# Binder edits at the surface of dTDP-4-dehydrorhamnose 3,5-epimerase

Target, dTDP-4-dehydrorhamnose 3,5-epimerase: MIFNETKIKGVYDIDTEPHEDKRGFFMRTYDDKKFKDKGLNRDWVQENHSFSKHKNIIRGLHFQFKPHGETKLVRVVSGEIYVVFADLRKDSDTFGKWGSITLSKDNRKMLYAPKGIAMGICTMTENCALLYKMDNHYAPESQGAIRWNDPDLAIEWPIDDPILSERDSEAMSFKEFVEKHVGLEE

Starting minibinder: MKEFKDMSFEELEKLFLKAKKDLIEKGYSDFEAKLIVLRAMYKAMKKEGLGEKFEEFFKFLRSR

This is the structural model for those sequences.
């Protein structure tokens, strides 16, 4: 397992190490000792599985406010997903910056995103299945979102006409967020 | 200059507005200049243990 820190501190692009033969592959997707050695171990309390039938779906950008901030460890088991991570942490040198990673069944990469990172996804294929662990519980009273196409974040999505939920299409702007908050807690 | 711990919110606002104006004159938008200055003030005040004072100043600015 290889941990590659992105330009956004604490966000890791993780390469898995599959063992392959003619029957398929085996790989470890979590090892508490390896994560602890990097200071990335967490008490994982929930895991989600999402399935998206169609390509060109955007979900996000999502986060939860203190005290329900979420660290996420994310992987794709079917299809291909373009993942965006935007830094909303009040103490971060990269506040208001974003990065991206492609996760797929074929590249077997994982993404580690600490608390205070807003996350969005874009399905690049039909039949995408995403699995992710979190170190905090779902808390509807603490849910936040920033608009996917916000002009100040200026995220470069690989598609023009996404399928969106009503929530995501009506999310606040980055300007609205910074008028109310210094930033997110870590 | 006067230390952050000894500045009133009105003095902090004056500092903020001056720094923002200087950035606008250099070609930053109003939003970019505001964000840059608030982030810089937050970091400087937090380094001096004044994070809570900054949070209250931030509320003061919103009320203006």
């Amino acid at each position: 397992m290889i941990f590659n820190e992105t330009k956004i501190k604490g966000v890791y692009d993780i390469d898995t190490e599959p063992h392959e033969d003619k029957r398929g592959f085996f790989m470890r997707t979590y090892d508490d000792k390896k994560f602890k050695d990097k200071g990335l171990n967490r008490d994982w309390v929930q895991e989600n599985h999402s399935f998206s039938k169609h390509k060109n779906i955007i979900r996000g950008l999502h986060f939860q406010f203190k005290p329900h901030g979420e660290t996420k460890l994310v992987r794709v088991v079917s299809g291909e997903i373009y993942v965006v991570f935007a830094d909303l942490r009040k103490d971060s040198d990269t506040f208001g910056k974003w990065g991206s990673i492609t996760l797929s069944k074929d590249n077997r990469k994982m993404l580690y995103a600490p608390k205070g990172i807003a996350m969005g996804i874009c399905t690049m294929t039909e039949n995408c299945a995403l699995l992710y662990k979190m170190d905090n519980h779902y808390a509807p009273e603490s849910q936040g979102a920033i608009r996917w196409n916000d002009p100040d974040l200026a995220i470069e999505w690989p598609i023009d006409d996404p399928i969106l939920s009503e929530r995501d299409s009506e999310a606040m702007s980055f300007k609205e967020f910074v008028e109310k908050h210094v930033g997110l807690e870590e | 200059m006067k230390e952050f711990k000894d500045m009133s919110f009105e003095e902090l606002e004056k500092l903020f507005l001056k720094a923002k104006k200087d950035l606008i004159e250099k070609g930053y938008s109003d939003f970019e200049a505001k964000l840059i200055v608030l982030r810089a003030m937050y970091k400087a005040m937090k380094k001096e243990g004044l994070g809570e004072k900054f949070e209250e100043f931030f509320k003061f600015l919103r009320s203006r």

All structures and binding outcomes here are computer predictions, not measurements.

## Around target V178 and E179

The first variant makes the binder edits K34→Y and R62→Q, and predicted affinity rises over the starting design. K34, in the binder's second helix, only grazes target E179, whereas the tyrosine rests against target V178. R62, in the third helix, hardly reaches target E179 and K180, whereas the glutamine hydrogen-bonds to the backbone of E179. Binder F58 meanwhile loses its contact with E179. Either the new nonpolar packing or the hydrogen bond could account for the gain. With both edits kept, this variant becomes the parent sequence, the best design so far and the basis for the next comparison.

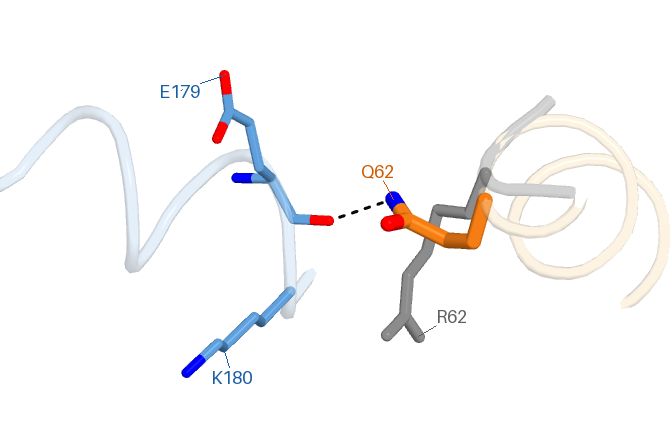
R62→Q beside target E179 and K180, with the old side chain gray, the new one orange and target residues blue. The close-ups each come from a single predicted structure, whose polar contacts are dashed; the description keeps to bonds found in a majority of the models.

E32→K with L38→Q, both in the second helix, is expected to help. Neither glutamate nor lysine at position 32 has a lasting contact with the target. L38 only brushes target V178, but the glutamine forms a hydrogen bond to its backbone, something a leucine side chain cannot do. That bond is the more visible explanation, although the charge reversal at 32 is not tested separately. Both edits join the parent sequence.

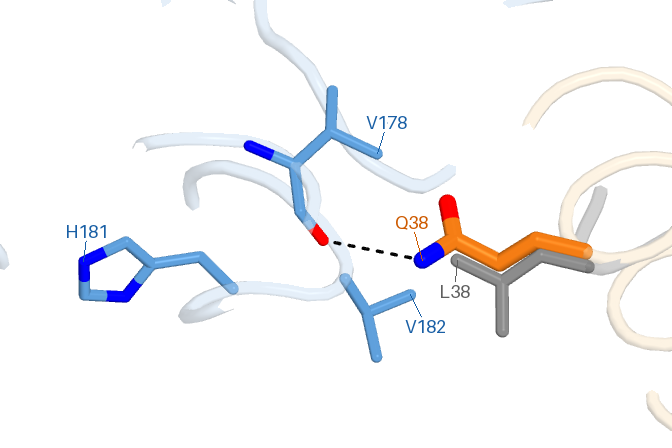
L38→Q with target V178, H181 and V182.

## The K90 loop and the V178 helix

With R39→E and Q62→R, predicted affinity falls sharply, and no reliable bound structure emerges. In the parent sequence, R39 extends from the second helix to hydrogen-bond with the backbone of target K90 and V182, and it lies against target K90 and F95. Glutamate is shorter, cannot donate hydrogen bonds to backbone carbonyls, and would bring a negative charge toward a loop containing target D91 and D93. The other edit removes the glutamine that bonds to the backbone of target E179 and K180. Since the starting design binds in the model with R62, position 39 is the likelier cause. Neither edit is kept.

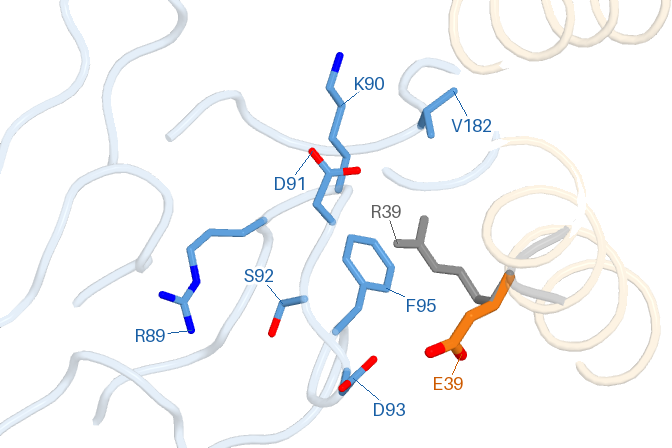
R39→E, laid onto the parent sequence's pose, with target R89, K90, D91, S92, D93, F95 and V182.

The pair Y34→F and F54→V is expected to hurt. Phenylalanine at 34 preserves the contact with target V178 and adds one with E179. In the third helix, however, F54 covers target V182, and the smaller valine has no consistent contact. Binder F58 also leaves target K180 and H181, and binder Q62 loses its bond to the K180 backbone. Binder R39 gains packing on V182, while binder E55 comes near the like-charged target E185. The loss plausibly reflects the missing ring at 54, though the tyrosine hydroxyl may matter too. The parent sequence stands.

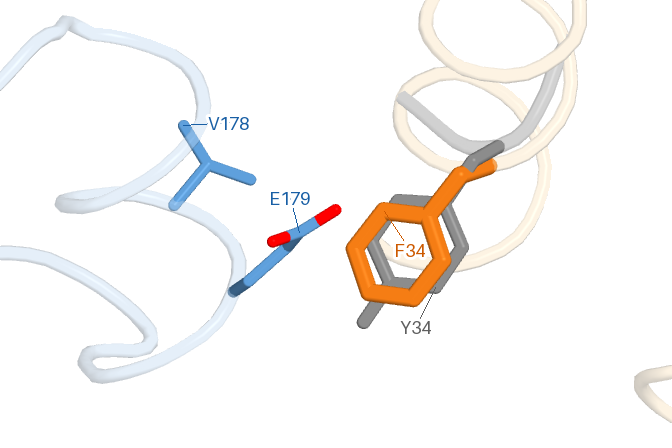
Y34→F next to target V178 and E179.

Predicted affinity also falls with the single edit L35→V, which is dropped. L35 projects from the second helix to meet target F95 and V178. Valine, one carbon shorter, loses F95 and scarcely touches V178. Both side chains are hydrophobic, so the difference probably lies in reach and shape, and valine's branching next to the backbone is also less suited to a helix.

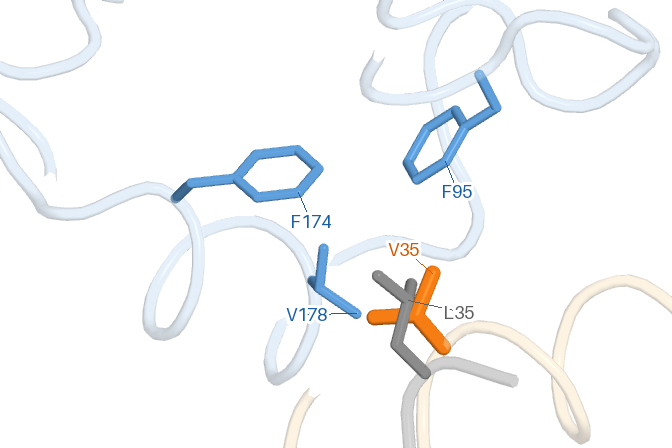
L35→V among target F95, F174 and V178.

Y34→L together with Y42→N is expected to hurt badly, and the complex can no longer be modelled with confidence. In the parent sequence, Y34 sits on target V178. Y42, further along the second helix, lies across target K90, D91 and V182 and hydrogen-bonds to D91. Asparagine can form hydrogen bonds, but it has neither the length nor the broad face of tyrosine. Its loss of so much contact is a reasonable explanation, with an unknown share due to the leucine at 34. Both tyrosines stay.

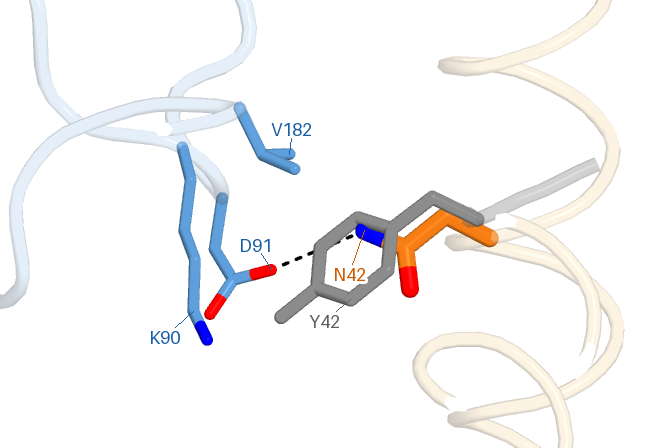
Y42→N with target K90, D91 and V182.

## The F174 patch and D91

The next variant carries only F31→Y, and predicted affinity falls steeply. F31, in the second helix, fits against target D152, F174, K175 and V178. Tyrosine retains D152 and K175 but loses the hydrophobic partners F174 and V178. Binder L35 also parts from target F95, and binder E55 again approaches target E185. The edit adds just a hydroxyl, which suggests that this patch has little room or tolerance for a polar group at the tip of the ring. F31 is retained.

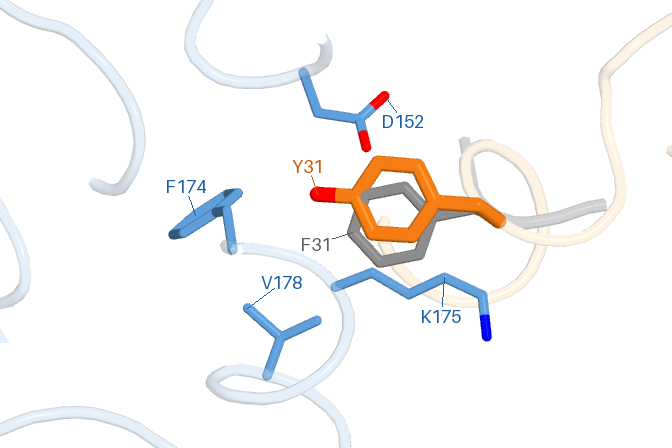
F31→Y against target D152, F174, K175 and V178.

Combining Q38→F with Y42→F brings a large fall in predicted affinity. F38 lies against target V178 and V182 but gives up the glutamine's backbone hydrogen bond. F42 still meets target K90 and V182, yet without the hydroxyl it neither bonds to nor touches target D91. Binder Q62 trades its backbone bonds for simple contact with target E179, binder E55 nears target E185, and binder R39 gains a bond to the backbone of target S92. The added nonpolar contact apparently does not make up for the lost hydrogen bonds, though the two edits cannot be weighed separately. Both are discarded.

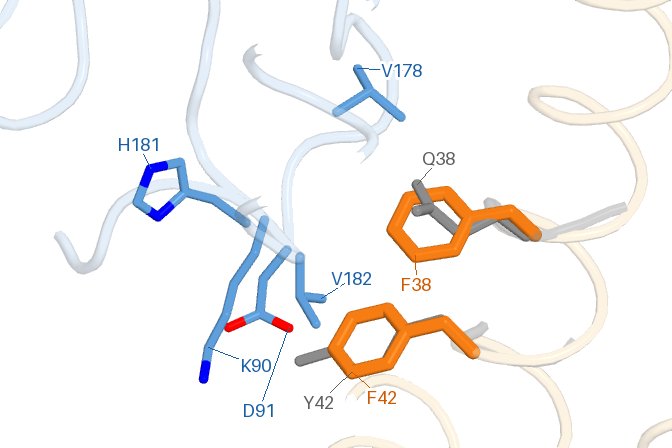
Y42→F and Q38→F with target K90, D91, V178, H181 and V182.

F31→D paired with F54→W is expected to hurt severely, leaving no dependable binding pose. Aspartate replaces the ring on target F174 and V178 with a small charged group, close to the similarly charged target D152. Tryptophan puts a larger ring where F54 meets target V182. This variant alone cannot show which is responsible, and the parent sequence is unchanged.

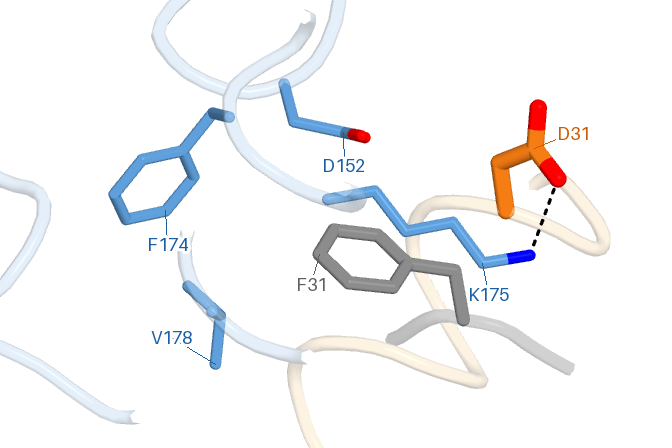
F31→D near target D152, F174, K175 and V178.

When F31→D is made by itself, predicted affinity again falls sharply, with no reliable complex, and the edit is rejected. The aspartate is therefore enough to cause a loss of this size, probably because it removes hydrophobic packing and puts a charge in its place. Whether position 54 tolerates tryptophan remains open.

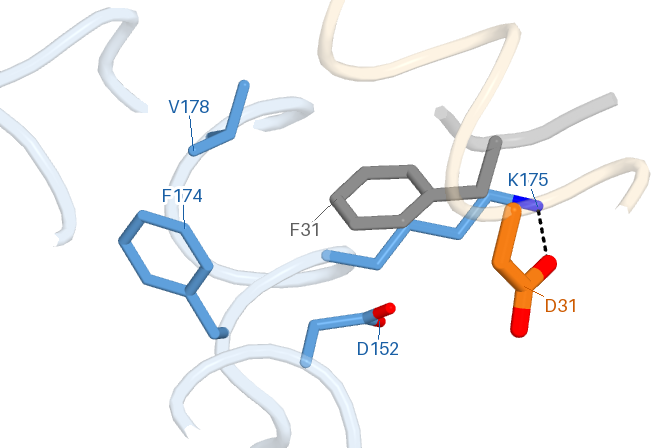
F31→D with target D152, F174, K175 and V178 around it.

A variant with F31→D and Y42→W shows another large fall in predicted affinity and no trustworthy pose. Tryptophan keeps an aromatic face at 42 but lacks the hydroxyl that can bond to target D91. It does not rescue the aspartate, and little else can be inferred about it when F31→D is so damaging alone. Neither edit is carried forward.

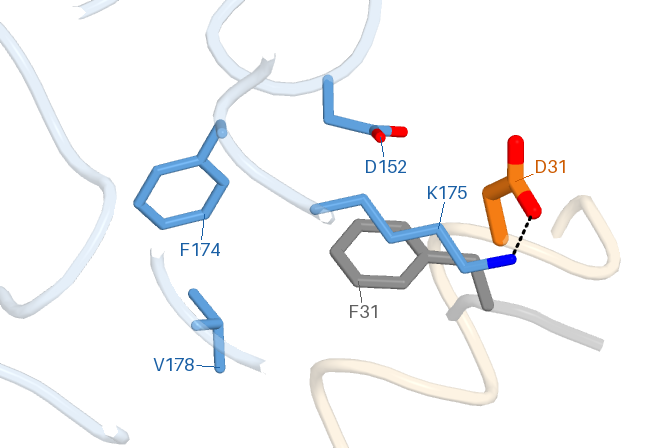
F31→D facing target D152, F174, K175 and V178.

## Target K90, D91 and the nonpolar patches

K46→R with E55→K is expected to hurt. At position 46 in the second helix, arginine maintains the lysine's salt bridge with target D91 and also packs against it, although binder Y42 loses its own packing there. In the third helix, E55 forms a salt bridge with target K90, whereas K55 makes no stable contact. Replacing an attractive charge pair with two lysines is the more likely source of the loss. The parent sequence keeps K46 and E55.

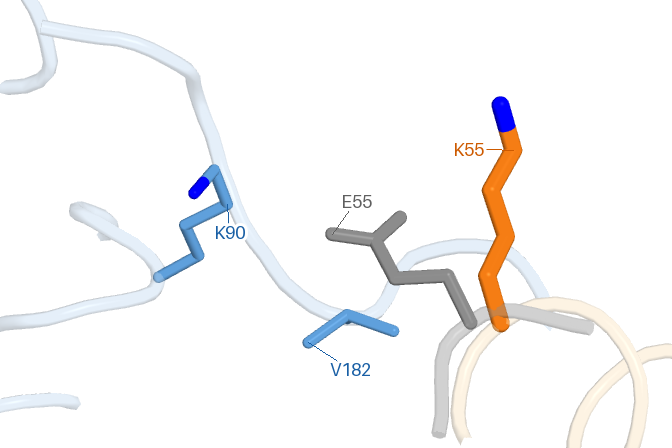
E55→K beside target K90 and V182.

With F31→N alone, predicted affinity falls a long way, and the binder has no well-defined place on the target. Asparagine resembles aspartate in size but is neutral, so negative charge is not needed to explain the earlier losses. Together with the tyrosine result, this points to a need for a large, wholly nonpolar side chain against target F174 and V178. The edit is not kept.

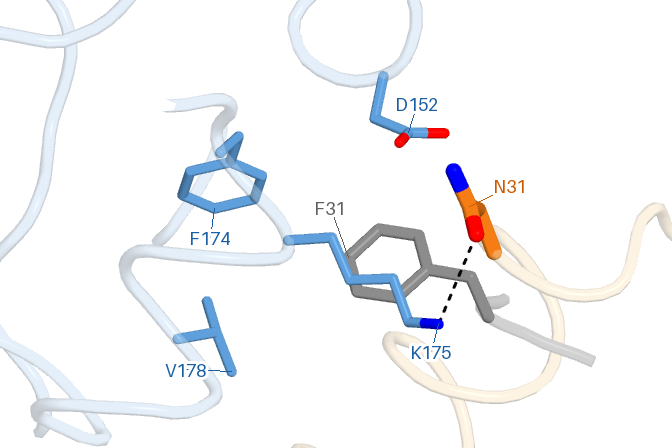
F31→N alongside target D152, F174, K175 and V178.

The double edit L35→I and R39→I is expected to hurt greatly, and it too yields no credible complex. Isoleucine matches the size of L35 but branches next to the backbone, as valine does, so it may fit target F95 and V178 less well. At 39, it offers no side-chain hydrogen bonds to replace those from arginine to the backbone of target K90 and V182. Either edit may contribute, and both are dropped.

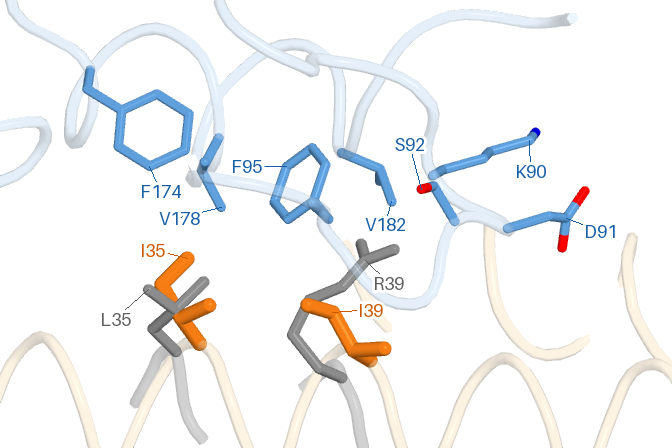
R39→I and L35→I with target K90, D91, S92, F95, F174, V178 and V182.

## Target V182 and the adjoining loop

Predicted affinity rises with F58→I, in the binder's third helix. F58 spreads over target E179, K180, H181 and V182, while isoleucine touches only V182. Binder Q62 loses its hydrogen bonds to the backbone of target E179 and K180, and binder E55 sits near target E185. The contacts do not explain the gain, though a smaller side chain might let the helix settle more comfortably. The result does suggest that the Q62 bonds are dispensable and that proximity of E55 to E185 is tolerable. I58 enters the parent sequence.

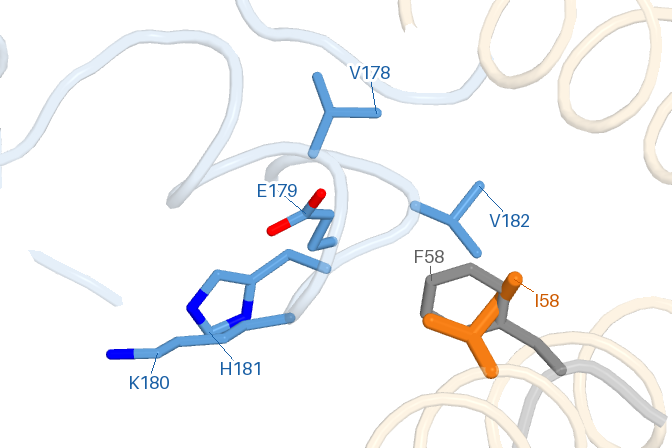
F58→I with target V178, E179, K180, H181 and V182.

Made on this parent sequence, R39→Q with K46→R causes a large fall in predicted affinity. Q39 still touches target F95 but lacks the arginine's hydrogen bonds to the backbone of target K90 and V182. R46 again preserves the salt bridge to target D91 and packs against it. The lost bonds at 39 are the probable cause, consistent with the glutamate and isoleucine variants, although no edit at 39 is tested alone. Neither edit is adopted.

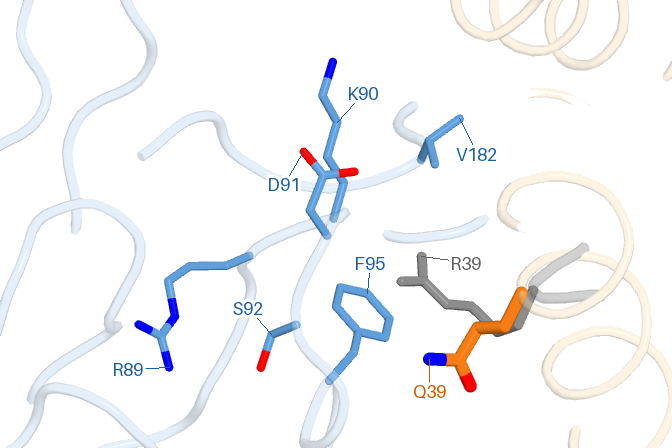
R39→Q with target R89, K90, D91, S92, F95 and V182.

## What the target wants from a binder

The best design carries E32→K, K34→Y, L38→Q, F58→I and R62→Q. Its interface is modelled with confidence, and its predicted affinity is far above that of the starting design.

Final sequence: MKEFKDMSFEELEKLFLKAKKDLIEKGYSDFKAYLIVQRAMYKAMKKEGLGEKFEEFIKFLQSR

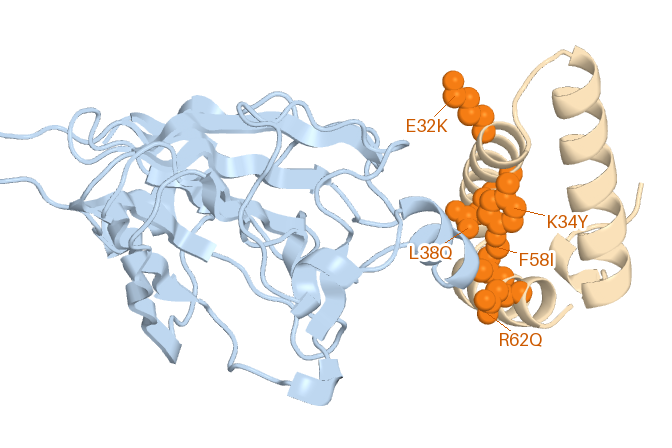
The whole final complex, with the target pale blue, the binder pale orange and side chains that differ from the start as orange spheres.

The predictions favor a second helix that combines close nonpolar packing with well-placed hydrogen bonds. The clearest preferences, each tested by single edits, are phenylalanine at binder position 31, against target F174 and V178, and leucine over valine at 35. With less certainty, since the evidence comes from paired edits, they favor Y34 on target V178, Q38 bonding to its backbone, R39 reaching the backbone of target K90 and V182, and Y42 bonding to target D91. A positive side chain at 46 pairs with that same aspartate.

On the third helix, the predictions favor F54 and I58 against target V182, with the acidic E55 opposite target K90. Q62 ends up only resting against target E179, and its individual value, like that of K32, is unresolved.

The changes to avoid, by these predictions, are polar or charged groups at 31, shorter side chains at 35, 39 or 54, charge reversal at 55, and giving up the hydrogen bonds at 38, 39 and 42. More contact is not always better, as the compact isoleucine at 58 is predicted to bind more tightly than the broader phenylalanine.